# Editing a helical minibinder against a cyanobacterial nucleotidyl transferase domain protein

The target was a polymerase nucleotidyl transferase domain-containing protein from Cyanobacteriota. Its binding site combined a partly hydrophobic helical face with a loop leading into another helix.

Target sequence: MKQAITAKVVKITTNKAEKILLNSGFNKKQAQVILSKVTNFCQHWKILEMSLFGSVLREDFRVDSDIDVLYRFAPNHGWDLFDIVQMKEELEEIFGRKVDLVNQEGLKNPYRRYEILKTHQLIYRHEQS

Starting binder, 63 residues: SRARRIQLLRLGIEILADNIRGNRESLRKHPGDEHAEQRAIILEDIAGKQARIDRIEAEIAQL

This is the structural model for those sequences.
């Protein structure tokens, strides 16, 4: 029961994320590889949730546009700014494009916080058992 | 290596500077007293990130 519910939630999120990537110029094979690598990436970096936001969700997204990524760490993760640079480089290799990372808990600007949190689309969620 | 360490610290500065740039853009787009509380939050965030940049630059200078 718990395994089946977990798989269903992951599948729904993956299908939506795959569609977003297809609309952004990735083919189906690329999108599936990206989402698989994102899952491993998030598990490694202790990320509880990852979302896309910004132009990648809109019709004005260009092939040379950066991919805007919102993420939230597990508590007490222990990462510092050096680790964030490593994360950015790894995620850019996964997407094959420049990535702008935004830490949800460090998002202090109220105008950016409001807009991002209203419009973001979840692509990964860590499952608590 | 020392060179790689400096490179990564500079990339960290770039991330912080990009955040400050976005914050300044929000200040530019929302002038005036009706935004005073939000502007104060943004100015405080800018100051904190600038302080972090200053500490990283001091660390680079010691390498």
């Amino acid at each position: 029961m718990k395994q089946a519910i977990t798989a269903k939630v992951v599948k729904i999120t993956t299908n939506k994320a795959e569609k977003i990537l297809l609309n952004s110029g990735f083919n189906k094979k690329q999108a599936q590889v990206i989402l698989s690598k994102v899952t491993n990436f998030c598990q490694h970096w202790k990320i509880l949730e990852m979302s896309l936001f910004g132009s990648v969700l809109r019709e004005d997204f260009r092939v040379d546009s950066d991919i805007d990524v919102l993420y939230r760490f597990a508590p007490n993760h222990g990462w510092d700014l050096f680790d964030i640079v490593q994360m950015k480089e790894e995620l850019e290799e996964i997407f094959g494009r420049k990535v702008d990372l935004v830490n949800q808990e460090g998002l202090k600007n109220p105008y950016r916080r409001y807009e991002i949190l209203k419009t973001h689309q979840l692509i990964y969620r860590h499952e608590q058992s | 290596s020392r060179a790689r360490r400096i490179q990564l610290l500079r990339l960290g500065i770039e991330i912080l500077a990009d955040n400050i740039r976005g914050n300044r853009e929000s200040l530019r787009k929302h002038p005036g007293d009706e935004h005073a509380e939000q502007r104060a939050i943004i100015l405080e965030d800018i100051a904190g990130k600038q302080a972090r940049i200053d500490r990283i630059e001091a660390e680079i200078a010691q390498l």

The binder's first helix ran along target F82, V85, K88 and E89 and reached N109. Its connecting loop and second helix covered target K108 through Y111. Each variant was made from, and compared with, the best design so far, called the template. All structures and outcomes here were computed predictions rather than experimental measurements.

## Variant 1: S26->E

Binder S26, in the first helix, formed a hydrogen bond with target N109. The S26->E change greatly decreased the binder's predicted affinity, and the template stood. No reliable pose emerged, but the longer, charged glutamate probably could not reproduce serine's short-range bond.

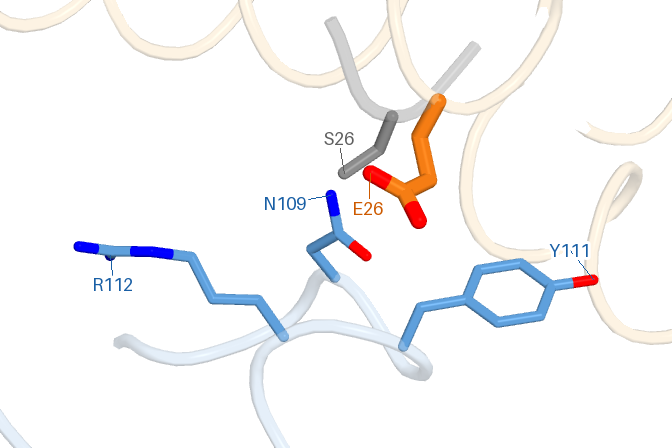
S26->E is shown with target N109, Y111 and R112, with the old side chain gray, the new one orange and target residues blue. These views use one predicted model apiece and draw its polar contacts as dashes; the description keeps to bonds found in a majority of the models.

## Variant 2: I15->V and H30->M

Binder I15, in the first helix, rested against target V85 and K88, while H30, in the binder's loop, lay against target Y111. Adding I15->V and H30->M was expected to make binding much weaker, and neither was kept. The binder could not be placed with confidence. Valine's shorter reach, the loss of histidine's ring, or both may have been responsible.

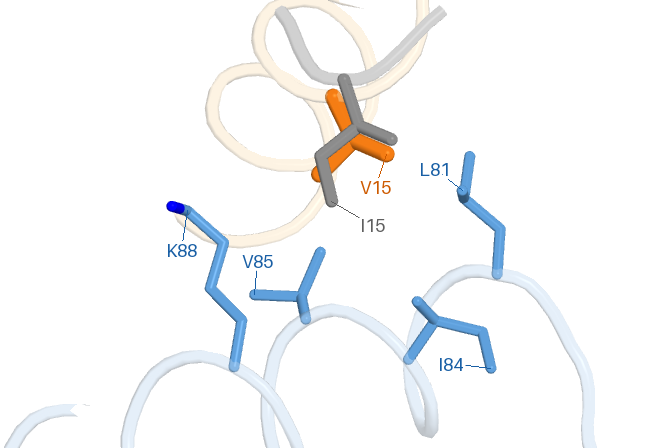
I15->V is shown with target L81, I84, V85 and K88.

## Variant 3: L11->G

Binder L11, in the first helix, leaned on target V85. According to the prediction, L11->G made the binder better at holding the target, and this variant became the template. Glycine hardly reached V85, but binder L8 now met that residue, and binder I15 gained target L81 and I84. Removing the side chain may have let its neighbors settle onto the hydrophobic face.

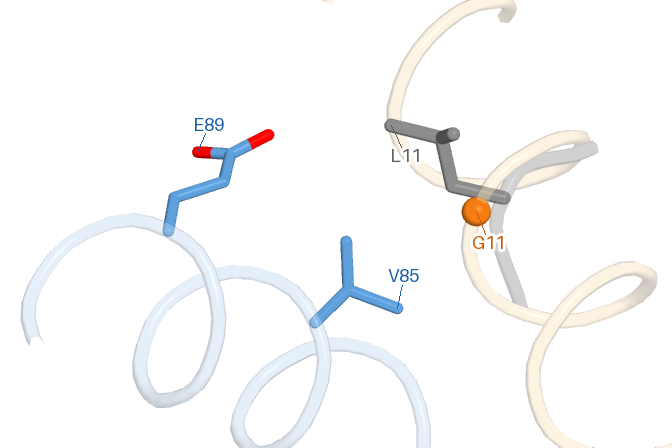
L11->G is shown with target V85 and E89.

## Variant 4: L8->F and I42->Y

Binder L8 contacted target F82 and V85, while I42, in the binder's second helix, sat against target N109, P110 and Y111. With L8->F and I42->Y installed, the design was predicted to be a far inferior binder and was set aside. It had no dependable pose. Either aromatic ring may have been too bulky for a space fitted to an aliphatic side chain.

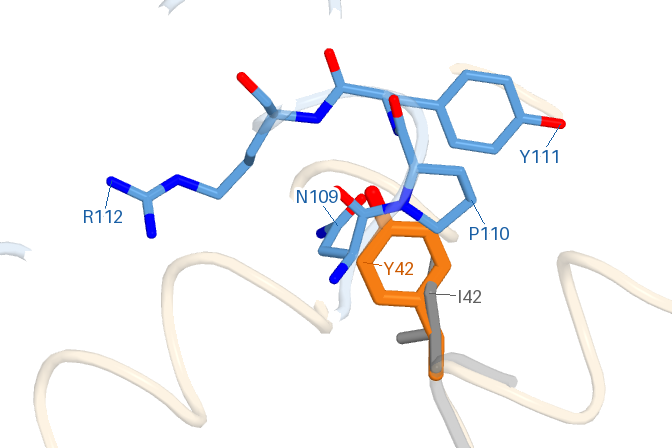
I42->Y is laid onto the template's pose beside target N109, P110, Y111 and R112.

## Variant 5: L16->W and Q38->F

Binder L16, in the first helix, touched target L81, and binder Q38, in the second, touched target P110 and Y111. Together, L16->W and Q38->F sharply decreased the modelled affinity, leaving the template unchanged. The binder's placement became uncertain. Both edits put rigid rings at existing contacts, so crowding at either was plausible.

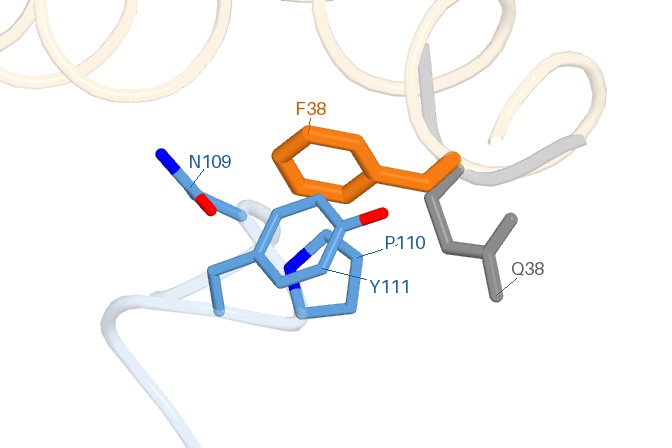
Q38->F is laid onto the template's pose beside target N109, P110 and Y111.

## Variant 6: G22->Q and S26->Y

In the binder's first helix, G22 grazed target N109 and R112, and S26 hydrogen-bonded to N109. Adding G22->Q and S26->Y was expected to make binding weaker, so neither was retained.

Binder Q22 formed a hydrogen bond with target R112. Binder Y26 lay against target N109, Y111 and R112 and hydrogen-bonded to E115, while binder I41 gained target K108. These additions may not have compensated for the lost serine bond, although the two edits were not separated.

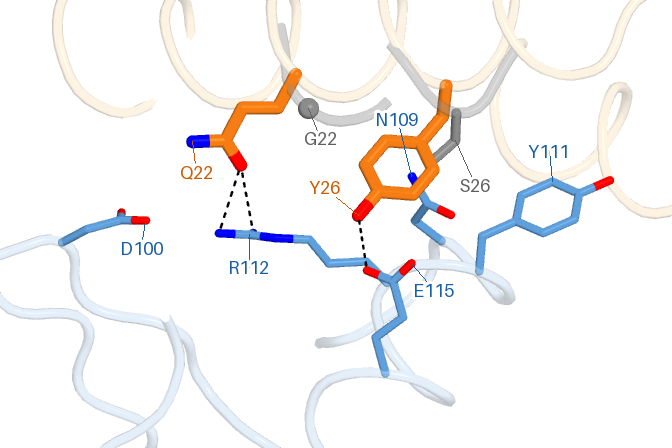
S26->Y and G22->Q are shown with target D100, N109, Y111, R112 and E115.

## Variant 7: L8->W and D45->Q

Binder L8 rested on target F82 and V85, and binder D45, in the second helix, lay against target K108. According to the prediction, L8->W and D45->Q made the binder much worse at holding the target, and both were dropped. Without a trustworthy pose, the cause remained open. Tryptophan may have overfilled its space, or glutamine may have cost an attraction to the positive lysine.

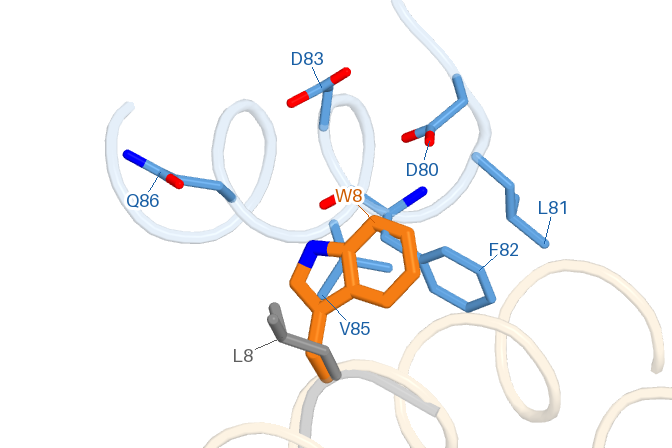
L8->W is laid onto the template's pose beside target D80, L81, F82, D83, V85 and Q86.

## Variant 8: Q38->V

Binder Q38 lay across target P110 and Y111. With Q38->V alone installed, the design was computed to be a far inferior binder, and the template stayed. No convincing pose was found. Valine is shorter, nonpolar and branched near the backbone, so it may have failed to reach the two rings or made the helix less stable.

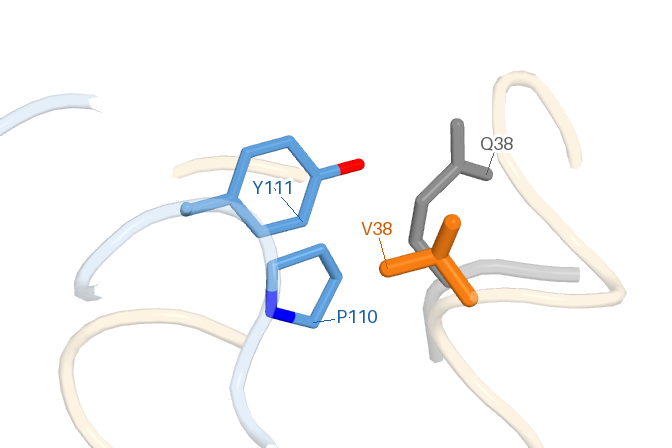
Q38->V is laid onto the template's pose beside target P110 and Y111.

## Variant 9: L9->G and N23->S

In the binder's first helix, L9 contacted target F82 and N23 hydrogen-bonded to target N109. The L9->G and N23->S changes left predicted affinity about the same and were not carried forward. Both smaller residues only brushed their former partners. Those contacts may have been dispensable, or the edits may have had offsetting effects.

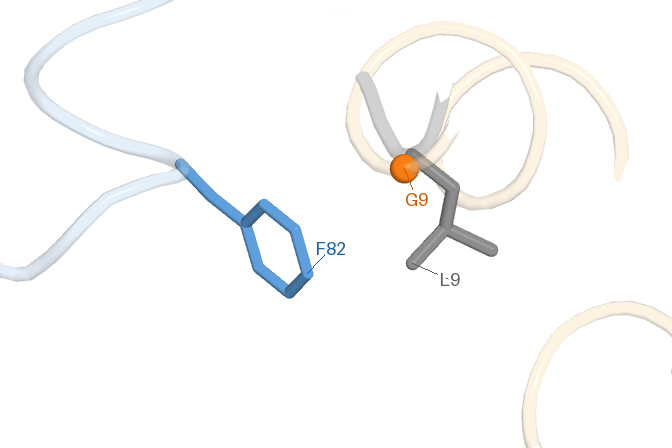
L9->G is shown with target F82.

## Variant 10: D18->H and I60->L

Binder D18, in the first helix, sat close to another negative residue, target D100. Binder I60, in the second helix, had no consistent target contact. Adding D18->H and I60->L was expected to make binding tighter, and both entered the template.

Binder H18 rested against target D100, while binder L60 still lacked a steady partner. Relief of charge repulsion was the likeliest explanation, although neither edit was tested alone.

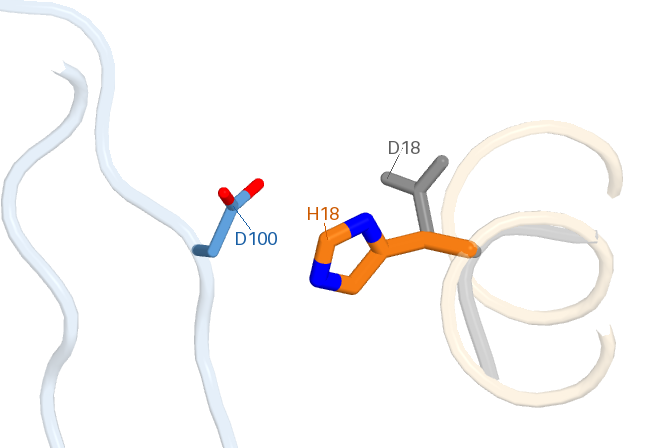
D18->H is shown with target D100.

## Variant 11: I15->L

Binder I15 nestled among target L81, I84, V85 and K88. According to the prediction, I15->L made the binder neither appreciably better nor worse at holding the target, so isoleucine stayed. Leucine touched the same residues, suggesting that hydrophobic volume mattered more here than the position of the branch.

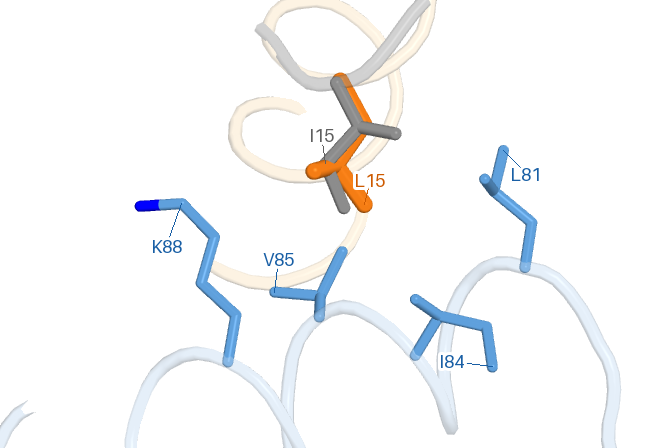
I15->L is shown with target L81, I84, V85 and K88.

## Variant 12: G12->D and K49->M

Binder G12, in the first helix, made glancing contact with target L81 and V85, as binder K49, in the second, did with target G106. With G12->D and K49->M installed, the design was predicted to be a far inferior binder and was discarded.

Binder D12 pressed against target L81 and F82, and binder M49 had no lasting contact. Although binder N19 gained a hydrogen bond to target R112, binder I15 and L16 both lost target L81, and I15 also lost target I84. A charged side chain in this tight hydrophobic space may have pried the helix away, though a role for K49->M was not excluded.

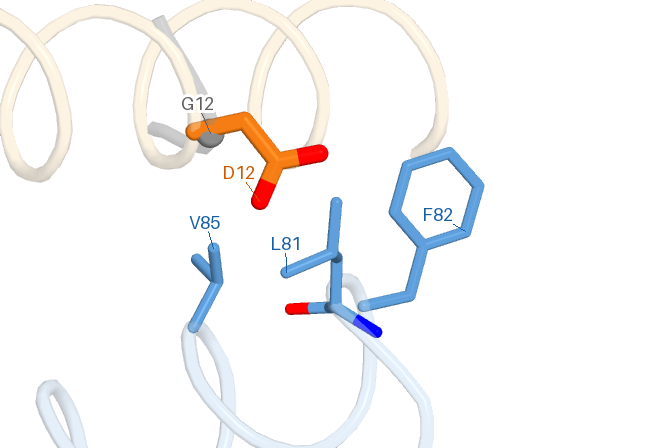
G12->D is shown with target L81, F82 and V85.

## Variant 13: L9->H and G22->I

Binder L9 lay on target F82, while binder G22 scarcely reached target N109 and R112. The L9->H and G22->I changes increased the computed affinity, and this variant became the template.

Binder H9 kept the F82 contact, and binder I22 settled against target R112. Elsewhere, binder H18 gained a hydrogen bond to target D100, and binder I56 lost target F82. Isoleucine may have filled a gap beside the arginine and steadied the helix better than glycine, but the gain belonged to the pair.

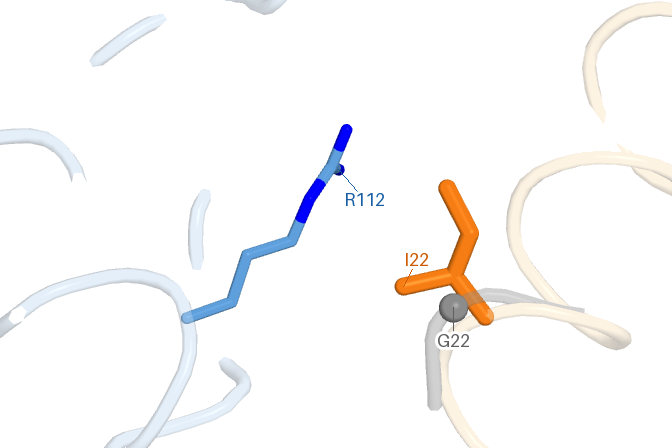
G22->I is shown with target R112.

## Variant 14: H30->M and E59->P

Binder H30 rested on target Y111, and binder E59, late in the second helix, skimmed target F82. Adding H30->M and E59->P was expected to make binding weaker, and the template was kept.

Binder M30 still touched target Y111, joined by binder S26 and K29, but binder H35 lost its hydrogen bond to that tyrosine, and binder Q38 and I42 lost contact with it. Binder P59 had no steady partner. Methionine may have rearranged the cluster around the tyrosine, proline may have disturbed the helix, or both.

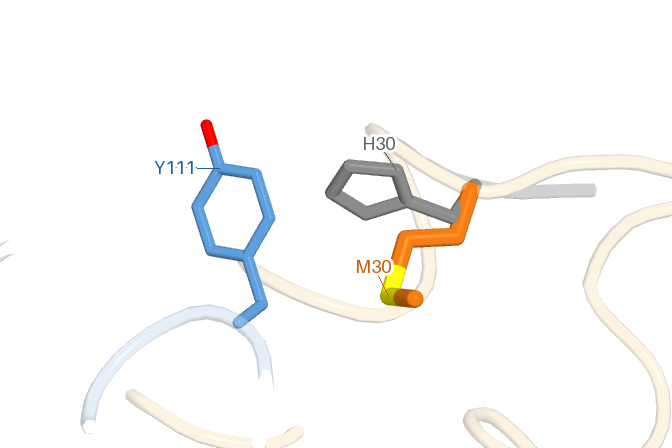
H30->M is shown with target Y111.

## Variant 15: Q38->Y and D45->T

Binder Q38 contacted target P110 and Y111, and binder D45 contacted target K108. According to the prediction, Q38->Y and D45->T made the binder far worse at holding the target, and neither was adopted.

The binder took a different pose. Its Y38 met target Q86 and E89 and hydrogen-bonded to E90, while its T45 hydrogen-bonded to target D80 and touched F82. The move suggested that the edited helix no longer suited its original patch.

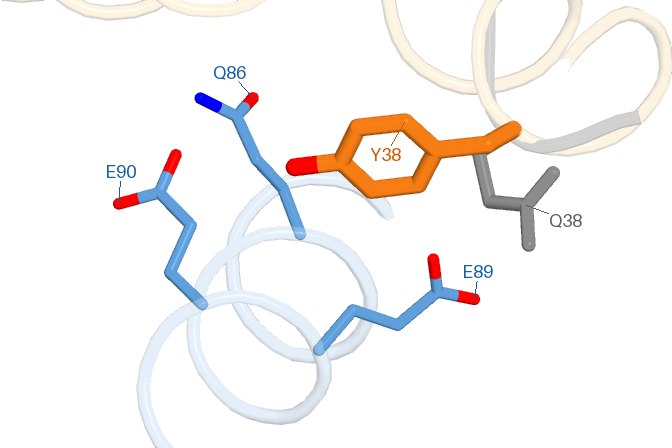
Q38->Y is shown with target Q86, E89 and E90, with the old binder laid onto the new pose.

## Variant 16: S26->F

Binder S26 still formed its hydrogen bond with target N109. With S26->F installed, the design was modelled as an inferior binder, and serine stayed. Phenylalanine lay against target Y111 but had no hydroxyl to preserve the bond. Together with the glutamate and tyrosine variants, this suggested that the position needed a small polar side chain.

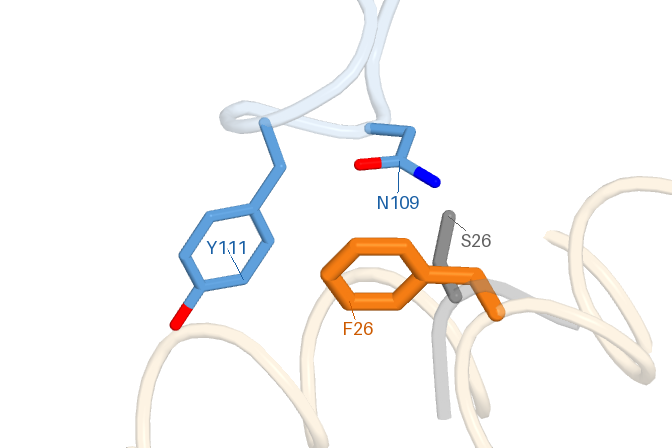
S26->F is shown with target N109 and Y111.

## The design with L9->H, L11->G, D18->H, G22->I and I60->L

Variant 13 was the best overall and was predicted to bind far better than the starting design, with a confidently modelled interface.

Final sequence: SRARRIQLHRGGIEILAHNIRINRESLRKHPGDEHAEQRAIILEDIAGKQARIDRIEAELAQL

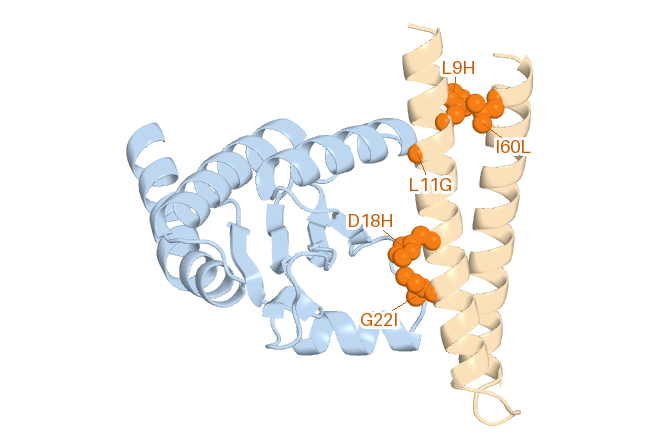
The final complex is shown with the target pale blue, the binder pale orange and side chains that differ from the start as orange spheres.

Against the target's hydrophobic L81, F82, I84 and V85, the predictions favored medium aliphatic side chains: leucine at binder positions 8 and 16, and isoleucine or leucine at 15. Glycine at 11 and 12 appeared to allow close approach. Alongside this patch, binder H9 touched target F82, and binder R4 formed a salt bridge with target E89. Farther along, the favored binder faced target D100 with H18 rather than an acid, and met target R112 with I22 and a hydrogen bond from its N19.

Around target K108 through Y111, the predictions favored keeping the binder's small, hydrogen-bonding S26, loop histidines H30 and H35, long polar Q38, aliphatic I41 and I42, and acidic D45. Single edits argued directly against glutamate or phenylalanine at binder position 26 and valine at 38. Paired edits gave less specific warnings against aromatic rings at 8, 16, 38 and 42, aspartate at 12, valine at 15, methionine at 30, loss of the acid at 45 and proline at 59.